The target was a cyclic nucleotide-binding domain-containing protein from Candidatus Marinimicrobia.

Target sequence: MISEENKKLLFSASIFSGLSTEQLSGVLDVAEEVSFSEGDVIMTEGEEGGELYVVIEGKVQIEKSAGEGSTIKIAQSEQRGMMLGEMSLVDMKPRSATVRADSDLKMVSISRESLADIFDKDPKVLATISLNIARALSDRLRHSNDMLTDFFGHFTA

Starting minibinder: RIIFEIGFENADGKPTYVRLENDGDEREAFGAADLLIILAESLNEEDLRKLLRVFEKRGFRVTMR

A model of the two together, with the target as the first chain:
């Protein structure tokens, strides 16, 4: 059962933006609070993914394979409310990176099956969550494109 | 706060380490990391510094070794 303090934190998470308190409570009823110890693997690059995670507390490390057996550490985050694994839910492709706990870690897990239950119960809730995921991915893409444009400006200006 | 750290060989085969840090704009941080991952191994040190200056102008704290 998710504490009121953790529910408050999750209420401000961007993935749940636009949900009422009652709607968020309904989402959290089908979600699981999960804990990991430092070093534990949350998701493995190349494996099928069926869960979305939202960070409550702790640090994550995101790792991607480099060529010839090397591993690149590509992110560390201690940002509460950060979502992980959302791309696999959107594109139905295997996990694009490995996620590892870089501290004791507490998260909310929402399975693909739980999202289907949300849709059956209240389609507007799933539509809102899906739009929030799409906005996050769109903003990420726009930032990357803008930086790429600025980078090429250094070569052409 | 979001931190990206990446170790790679640059276009000249030189072992290189980059650290990016910003104050919690998740979407901007992952956008920068995506771009860095795509380009890092294809850039020599001079061009990589130009890319990192773009990140610095966006408010990232950047370290390269």
């Amino acid at each position: 059962m998710i504490s009121e303090e953790n529910k408050k934190l999750l209420f401000s998470a961007s993935i749940f933006s636009g949900l009422s308190t009652e709607q968020l409570s309904g989402v959290l009823d089908v979600a699981e609070e999960v804990s990991f110890s430092e070093g534990d693997v949350i998701m493995t690059e190349g494996e099928e993914g069926g869960e979305l995670y939202v960070v409550i507390e702790g640090k994550v490390q995101i790792e991607k394979s480099a060529g010839e057996g090397s591993t690149i550490k590509i992110a560390q985050s201690e940002q509460r409310g950060m979502m992980l694994g959302e791309m696999s839910l959107v594109d139905m492709k295997p996990r694009s990176a490995t996620v590892r706990a870089d501290s004791d870690l507490k998260m909310v897990s929402i399975s693909r099956e739980s999202l289907a239950d949300i849709f059956d119960k209240d389609p507007k809730v799933l539509a809102t969550i899906s739009l929030n995921i799409a906005r996050a991915l769109s903003d990420r893409l726009r930032h990357s494109n803008d930086m790429l444009t600025d980078f090429f400006g250094h070569f052409t200006a | 706060r979001i931190i990206f750290e990446i170790g790679f060989e640059n276009a000249d085969g030189k072992p290189t380490y980059v650290r990016l840090e910003n104050d919690g704009d998740e979407r901007e941080a992952f956008g920068a990391a995506d771009l860095l991952i795509i380009l890092a191994e294809s850039l020599n040190e001079e061009d990589l510094r130009k890319l990192l200056r773009v990140f610095e102008k966006r408010g990232f704290r950047v370290t390269m070794r």

All structures and binding effects here were computed, and would need experiments to confirm them.

The first mutant, with lysine in place of Glu28, arginine in place of Lys57 and histidine in place of Arg58, was predicted to bind better and became the reference. In the binder's first helix, Lys28 kept the contact with target His143 but left Met147. In the second helix, previously unengaged position 57 gained a salt bridge to target Asp150 and a hydrogen bond to His154. His58 hydrogen-bonded to Asp150 where Arg58 had formed a salt bridge. Together, these changes apparently outweighed binder Glu5's lost salt bridge to target Lys73.

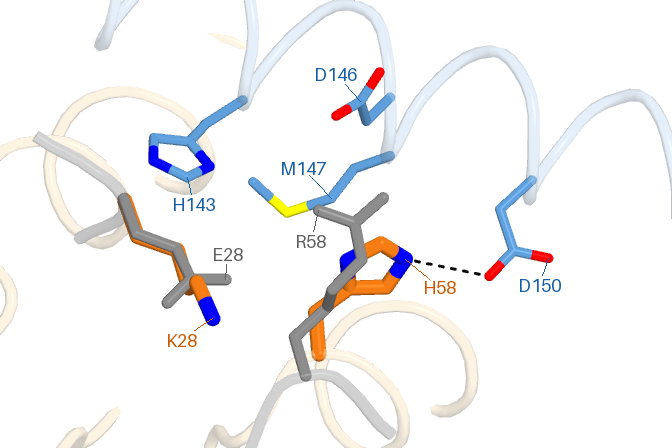
Histidine in place of Arg58 and lysine in place of Glu28 (old side chains gray, new orange), with target His143, Met147 and Asp150 (blue). Only one of the repeated predictions is pictured each time, with dashes for its possible hydrogen bonds; the text follows the consensus of the predictions, so the two can differ.

Computed binding went down with tyrosine in place of Ile3, aspartate in place of Glu41 and leucine in place of Phe60. Tyr3, on the first strand, lay more fully against target Gln76, while the other replacements only grazed the target. Binder Phe30 and Leu39 lost their respective contacts with target Ile62 and Phe151, a possible cause.

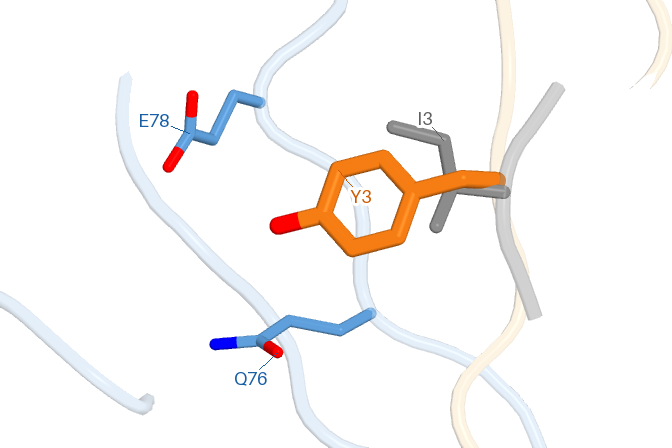
Tyrosine in place of Ile3, old binder overlaid on the new pose, near target Gln76 and Glu78.

Arginine in place of Glu26, serine in place of Gly31 and histidine in place of Leu39 gave a large predicted loss, with no reliable bound structure. Gly31's backbone had hydrogen-bonded to target Ser144, an approach that may leave no room for a side chain. Leu39 had also given target Phe151 a nonpolar partner, so the cause remained open.

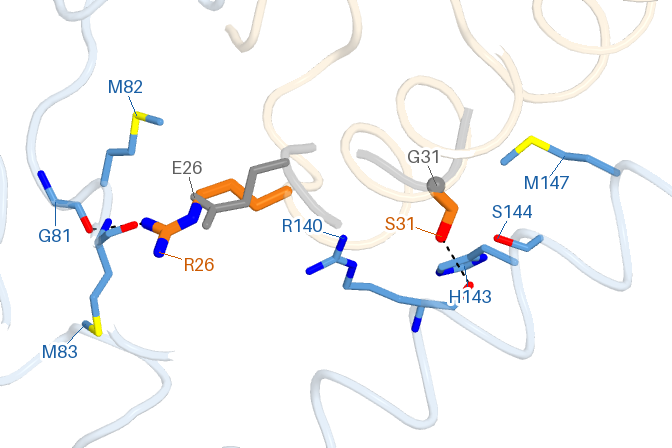
Serine in place of Gly31 and arginine in place of Glu26, near target Met82, Met83 and Ser144.

With lysine in place of Ala32 alone, the mutant was expected to be a far weaker binder and could not be placed with confidence. The alanine had rested against target Met147, where a long, charged side chain probably fitted poorly.

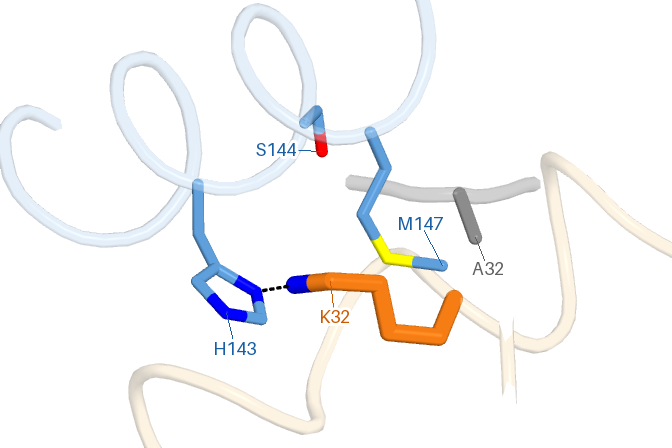
Lysine in place of Ala32, beside target His143, Ser144 and Met147.

Valine in place of Ile3 left computed binding about level and was not kept. Isoleucine had only brushed target Ala75 and Gln76. Valine formed a backbone hydrogen bond with Ala75, a pairing between strands that does not directly involve the side chain.

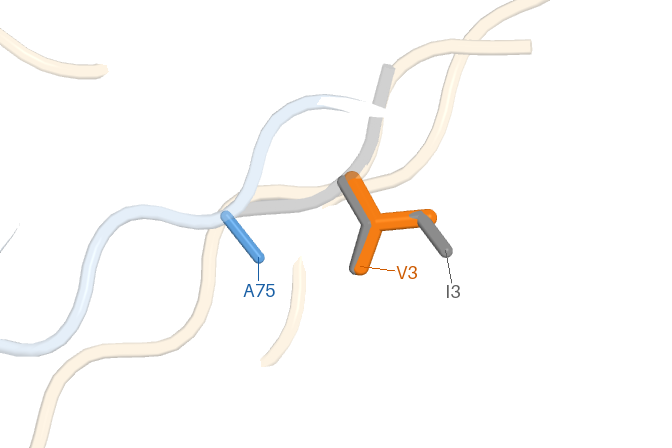
Valine in place of Ile3, beside target Ala75.

Tyrosine in place of Gly7, glutamine in place of Arg27 and leucine in place of Phe30 brought a predicted gain, and all entered the reference. Tyr7, like the glycine, only skimmed target Ile72. Gln27 kept the contacts with target Ala136 and Asp139 and added Arg140, perhaps more approachable without a like charge. Leu30 stayed against Arg140 but gave up target Ile62 and Met82. No replacement could be credited alone.

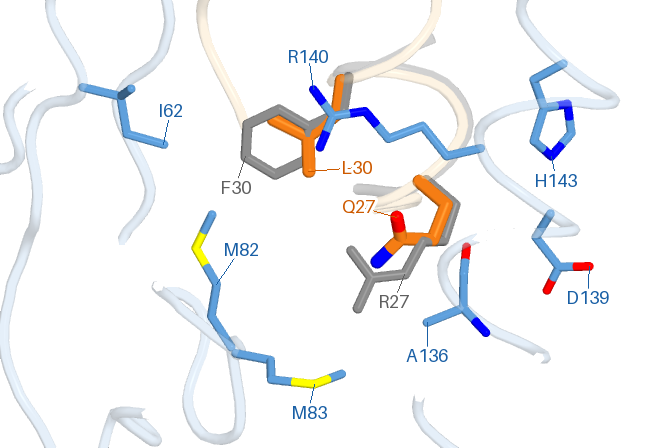
Glutamine in place of Arg27 and leucine in place of Phe30, with target Ile62, Met82, Asp139 and Arg140.

The mutant with glutamine in place of Lys28, methionine in place of Leu35 and tryptophan in place of Phe60 was far inferior by the score, yielding no trustworthy complex. Lys28 had met target His143, Leu35 had covered Met147 and Leu148, and Phe60 had just reached Met147. The fit around that nonpolar patch may have been disturbed.

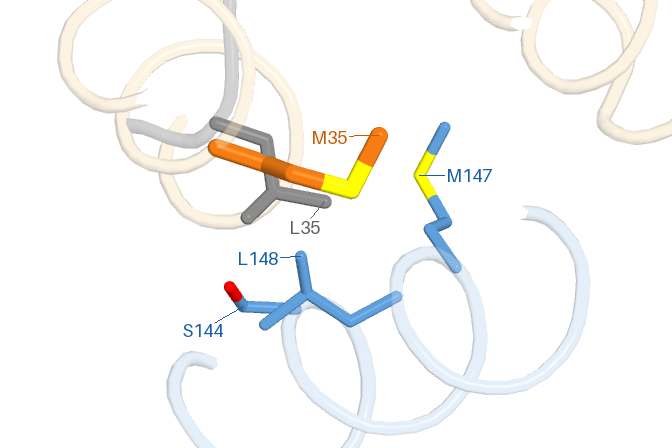
Methionine in place of Leu35, near target Ser144, Met147 and Leu148.

Lysine in place of Leu30, with tyrosine in place of both Ala32 and Asp34, lowered computed binding. Tyr32 added target His143 to its Met147 contact. Tyr34 lay against target Ile74 and Arg140 but lacked the aspartate's salt bridge. Lys30 hydrogen-bonded to the backbone of target Met83 while bringing positive charge close to Arg140. Trading attraction for repulsion at that arginine plausibly explained the loss.

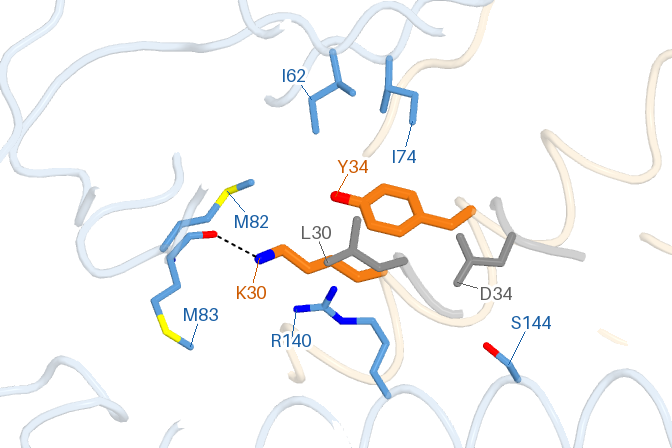
Lysine in place of Leu30 and tyrosine in place of Asp34, around target Ile74, Met83 and Arg140.

A mutant carrying tyrosine in place of Glu26, leucine in place of Lys28 and phenylalanine in place of Leu35 was predicted to bind much worse. Their old contacts survived, and Tyr26 added a hydrogen bond to target Met83's backbone, Leu28 reached target Met147, and Phe35 reached target Ser144. The contacts did not explain the result.

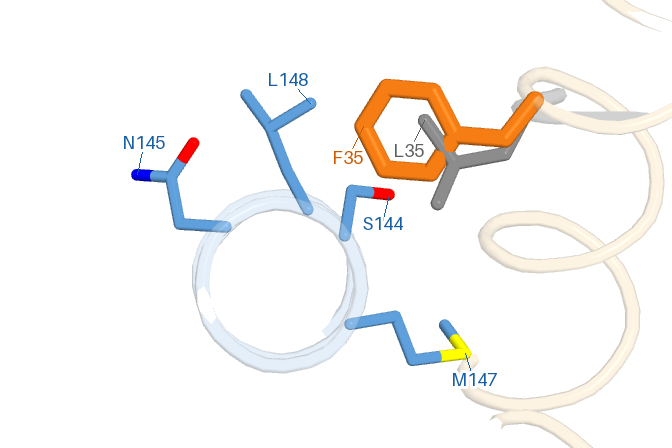
Phenylalanine in place of Leu35, beside target Ser144, Met147 and Leu148.

Computed binding fell sharply with methionine in place of Gln27, asparagine in place of Asp34 and lysine in place of Val54, and the binding mode became uncertain. Gln27 had lain along target Ala136, Asp139 and Arg140. Asparagine removed the charge that paired with Arg140, and lysine introduced one where valine had met target Met147, Asp150 and Phe151. Either charge change could have been costly.

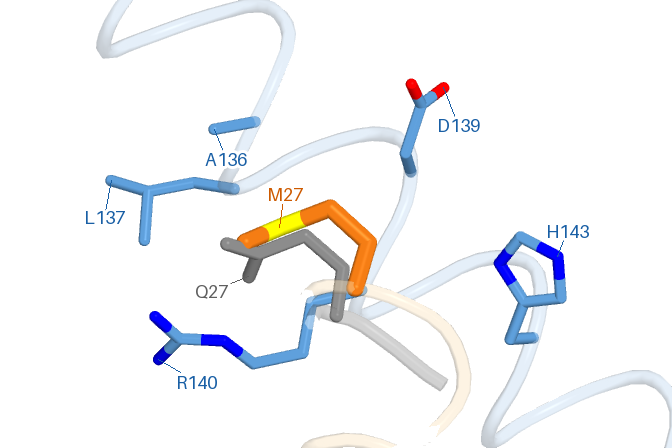
Methionine in place of Gln27, near target Ala136, Asp139 and Arg140.

Glutamate in place of Ile6, lysine in place of Glu26 and valine in place of Phe55 produced a predicted loss. Position 6 shifted from target Ile72 to Ser70, and the smaller Val55 scarcely reached target Met147. Lys26 stayed on target Met82 and hydrogen-bonded to Met83's backbone, apparently too little to offset the lost nonpolar contact.

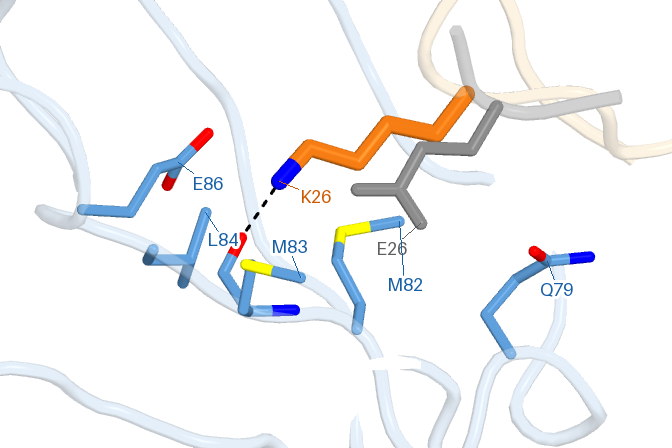
Lysine in place of Glu26, near target Met82, Met83 and Glu86.

Histidine in place of Arg1, with valine in place of both Ile3 and Ile37, made little predicted difference, and the reference stood. Position 1 remained peripheral, Val3 lost the backbone hydrogen bond to target Gln76, and position 37 moved from target Ile74 to Lys64.

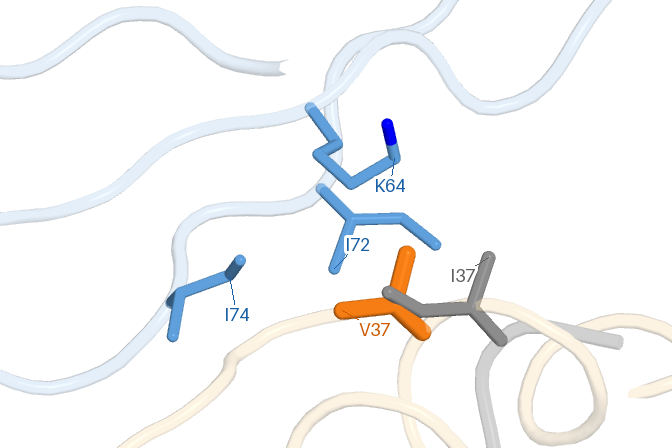
Valine in place of Ile37, with target Lys64, Ile72 and Ile74.

Leucine in place of Ile3 was about equal by the score and was not adopted. Light contacts with target Ile74, Ala75 and Gln76 replaced the backbone bond to Gln76, again suggesting little preference among aliphatic side chains here.

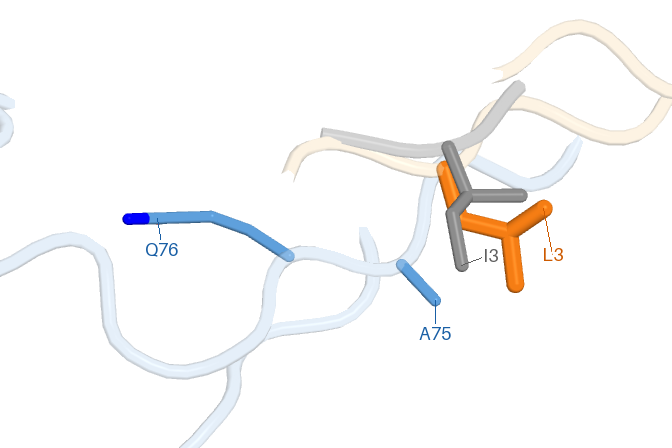
Leucine in place of Ile3, beside target Ala75 and Gln76.

With tyrosine in place of both Gln27 and Leu43, and leucine in place of Phe60, the mutant was expected to be a weaker binder. Tyr27 kept the glutamine's contacts and hydrogen-bonded to target Ser14, Tyr43 stayed on target Phe151, and Leu60 remained marginal. Elsewhere, binder Ile6 moved from target Ile72 to Ile74, and binder Glu26 left target Met82. Nothing clearly accounted for the decline.

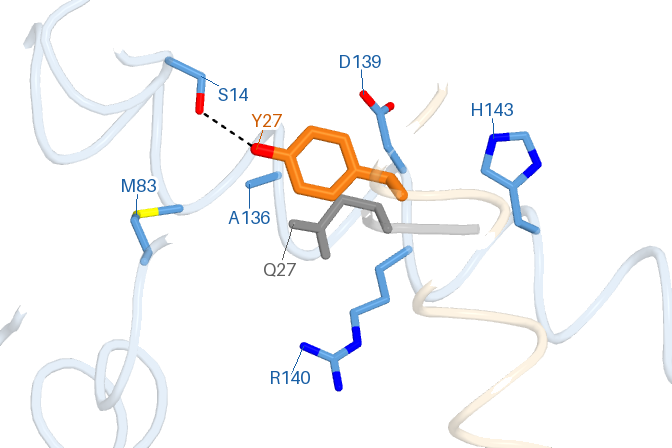
Tyrosine in place of Gln27, with target Ser14, Ala136, Asp139 and Arg140.

Serine in place of Lys28, histidine in place of Ala32 and isoleucine in place of Leu39 sent computed binding far down, leaving no dependable arrangement. The original residues had touched target His143, Met147 and Phe151, respectively. Histidine may have suited Met147 poorly, though bulk alone was a doubtful explanation, since the mutant containing Tyr32 had still docked.

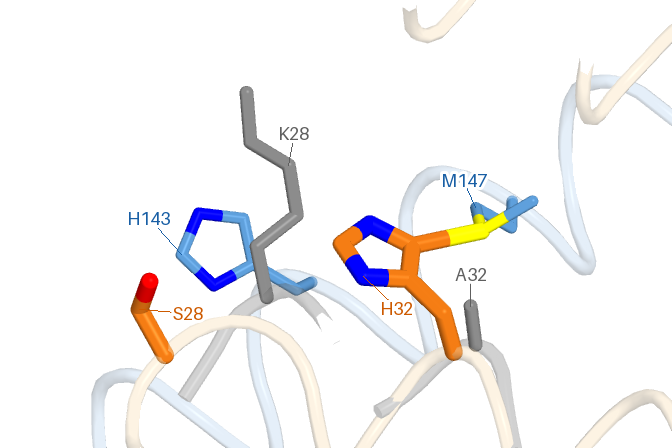
Histidine in place of Ala32 and serine in place of Lys28, near target His143 and Met147.

Glycine in place of Leu43 was predicted to bind better and was kept. This loop position lost its contact with target Phe151, as did binder Leu39, and binder Glu26 left target Met82. Along the binder's strand, Ile3 gained a backbone hydrogen bond to target Ser77, Phe4 met target Gln76, and Ile6 moved from target Ile72 to Ile74. A more flexible loop may have helped the binder settle, but the same strand changes had appeared in inferior mutants and could not explain the gain alone.

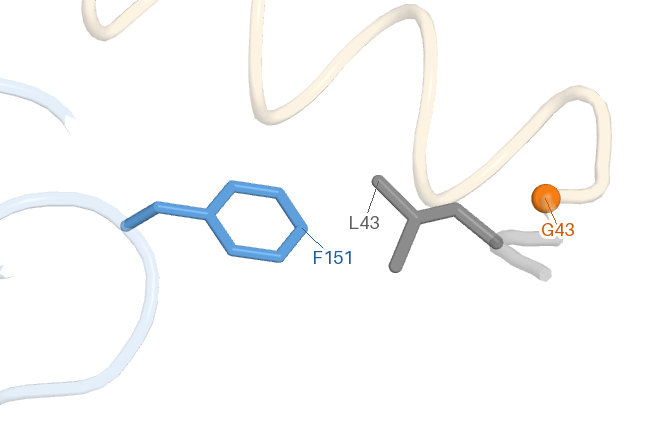
Glycine in place of Leu43, near target Phe151.

That mutant was the best overall, predicted to bind far better than the start. It carried Tyr7, Gln27, Lys28, Leu30, Gly43, Arg57 and His58.

Final sequence: RIIFEIYFENADGKPTYVRLENDGDEQKALGAADLLIILAESGNEEDLRKLLRVFERHGFRVTMR

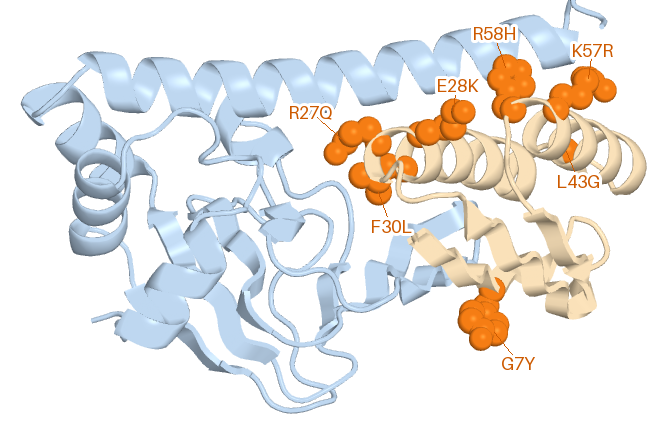
The final complex, with the target pale blue, the binder pale orange and side chains differing from the start as orange spheres.

The predictions favored a binder strand, positions 3 to 8, paired through its backbone with target Lys73, Ala75 and Ser77, with nonpolar binder Phe4, Ile6, Phe8 and Ile37 covering target Ile72 and Ile74. Around target Arg140, they favored neutral Gln27 and Leu30 with acidic Asp34. Along target Ser144, Met147 and Leu148, the preferred binder residues were small Gly31 and Ala32 and aliphatic Leu35. The second helix offered nonpolar Leu51, Val54 and Phe55 to target Met147 and Phe151, and polar Arg57 and His58 to target Asp150, with glycine preferred in the preceding loop at 43.

The clearest thing to avoid was lysine at binder position 32. Evidence from combined replacements also argued against positive charge at 30 or 54, removing the acid at 34, replacing Gly31 or Leu35, and reducing nonpolar contact at 6 or 55.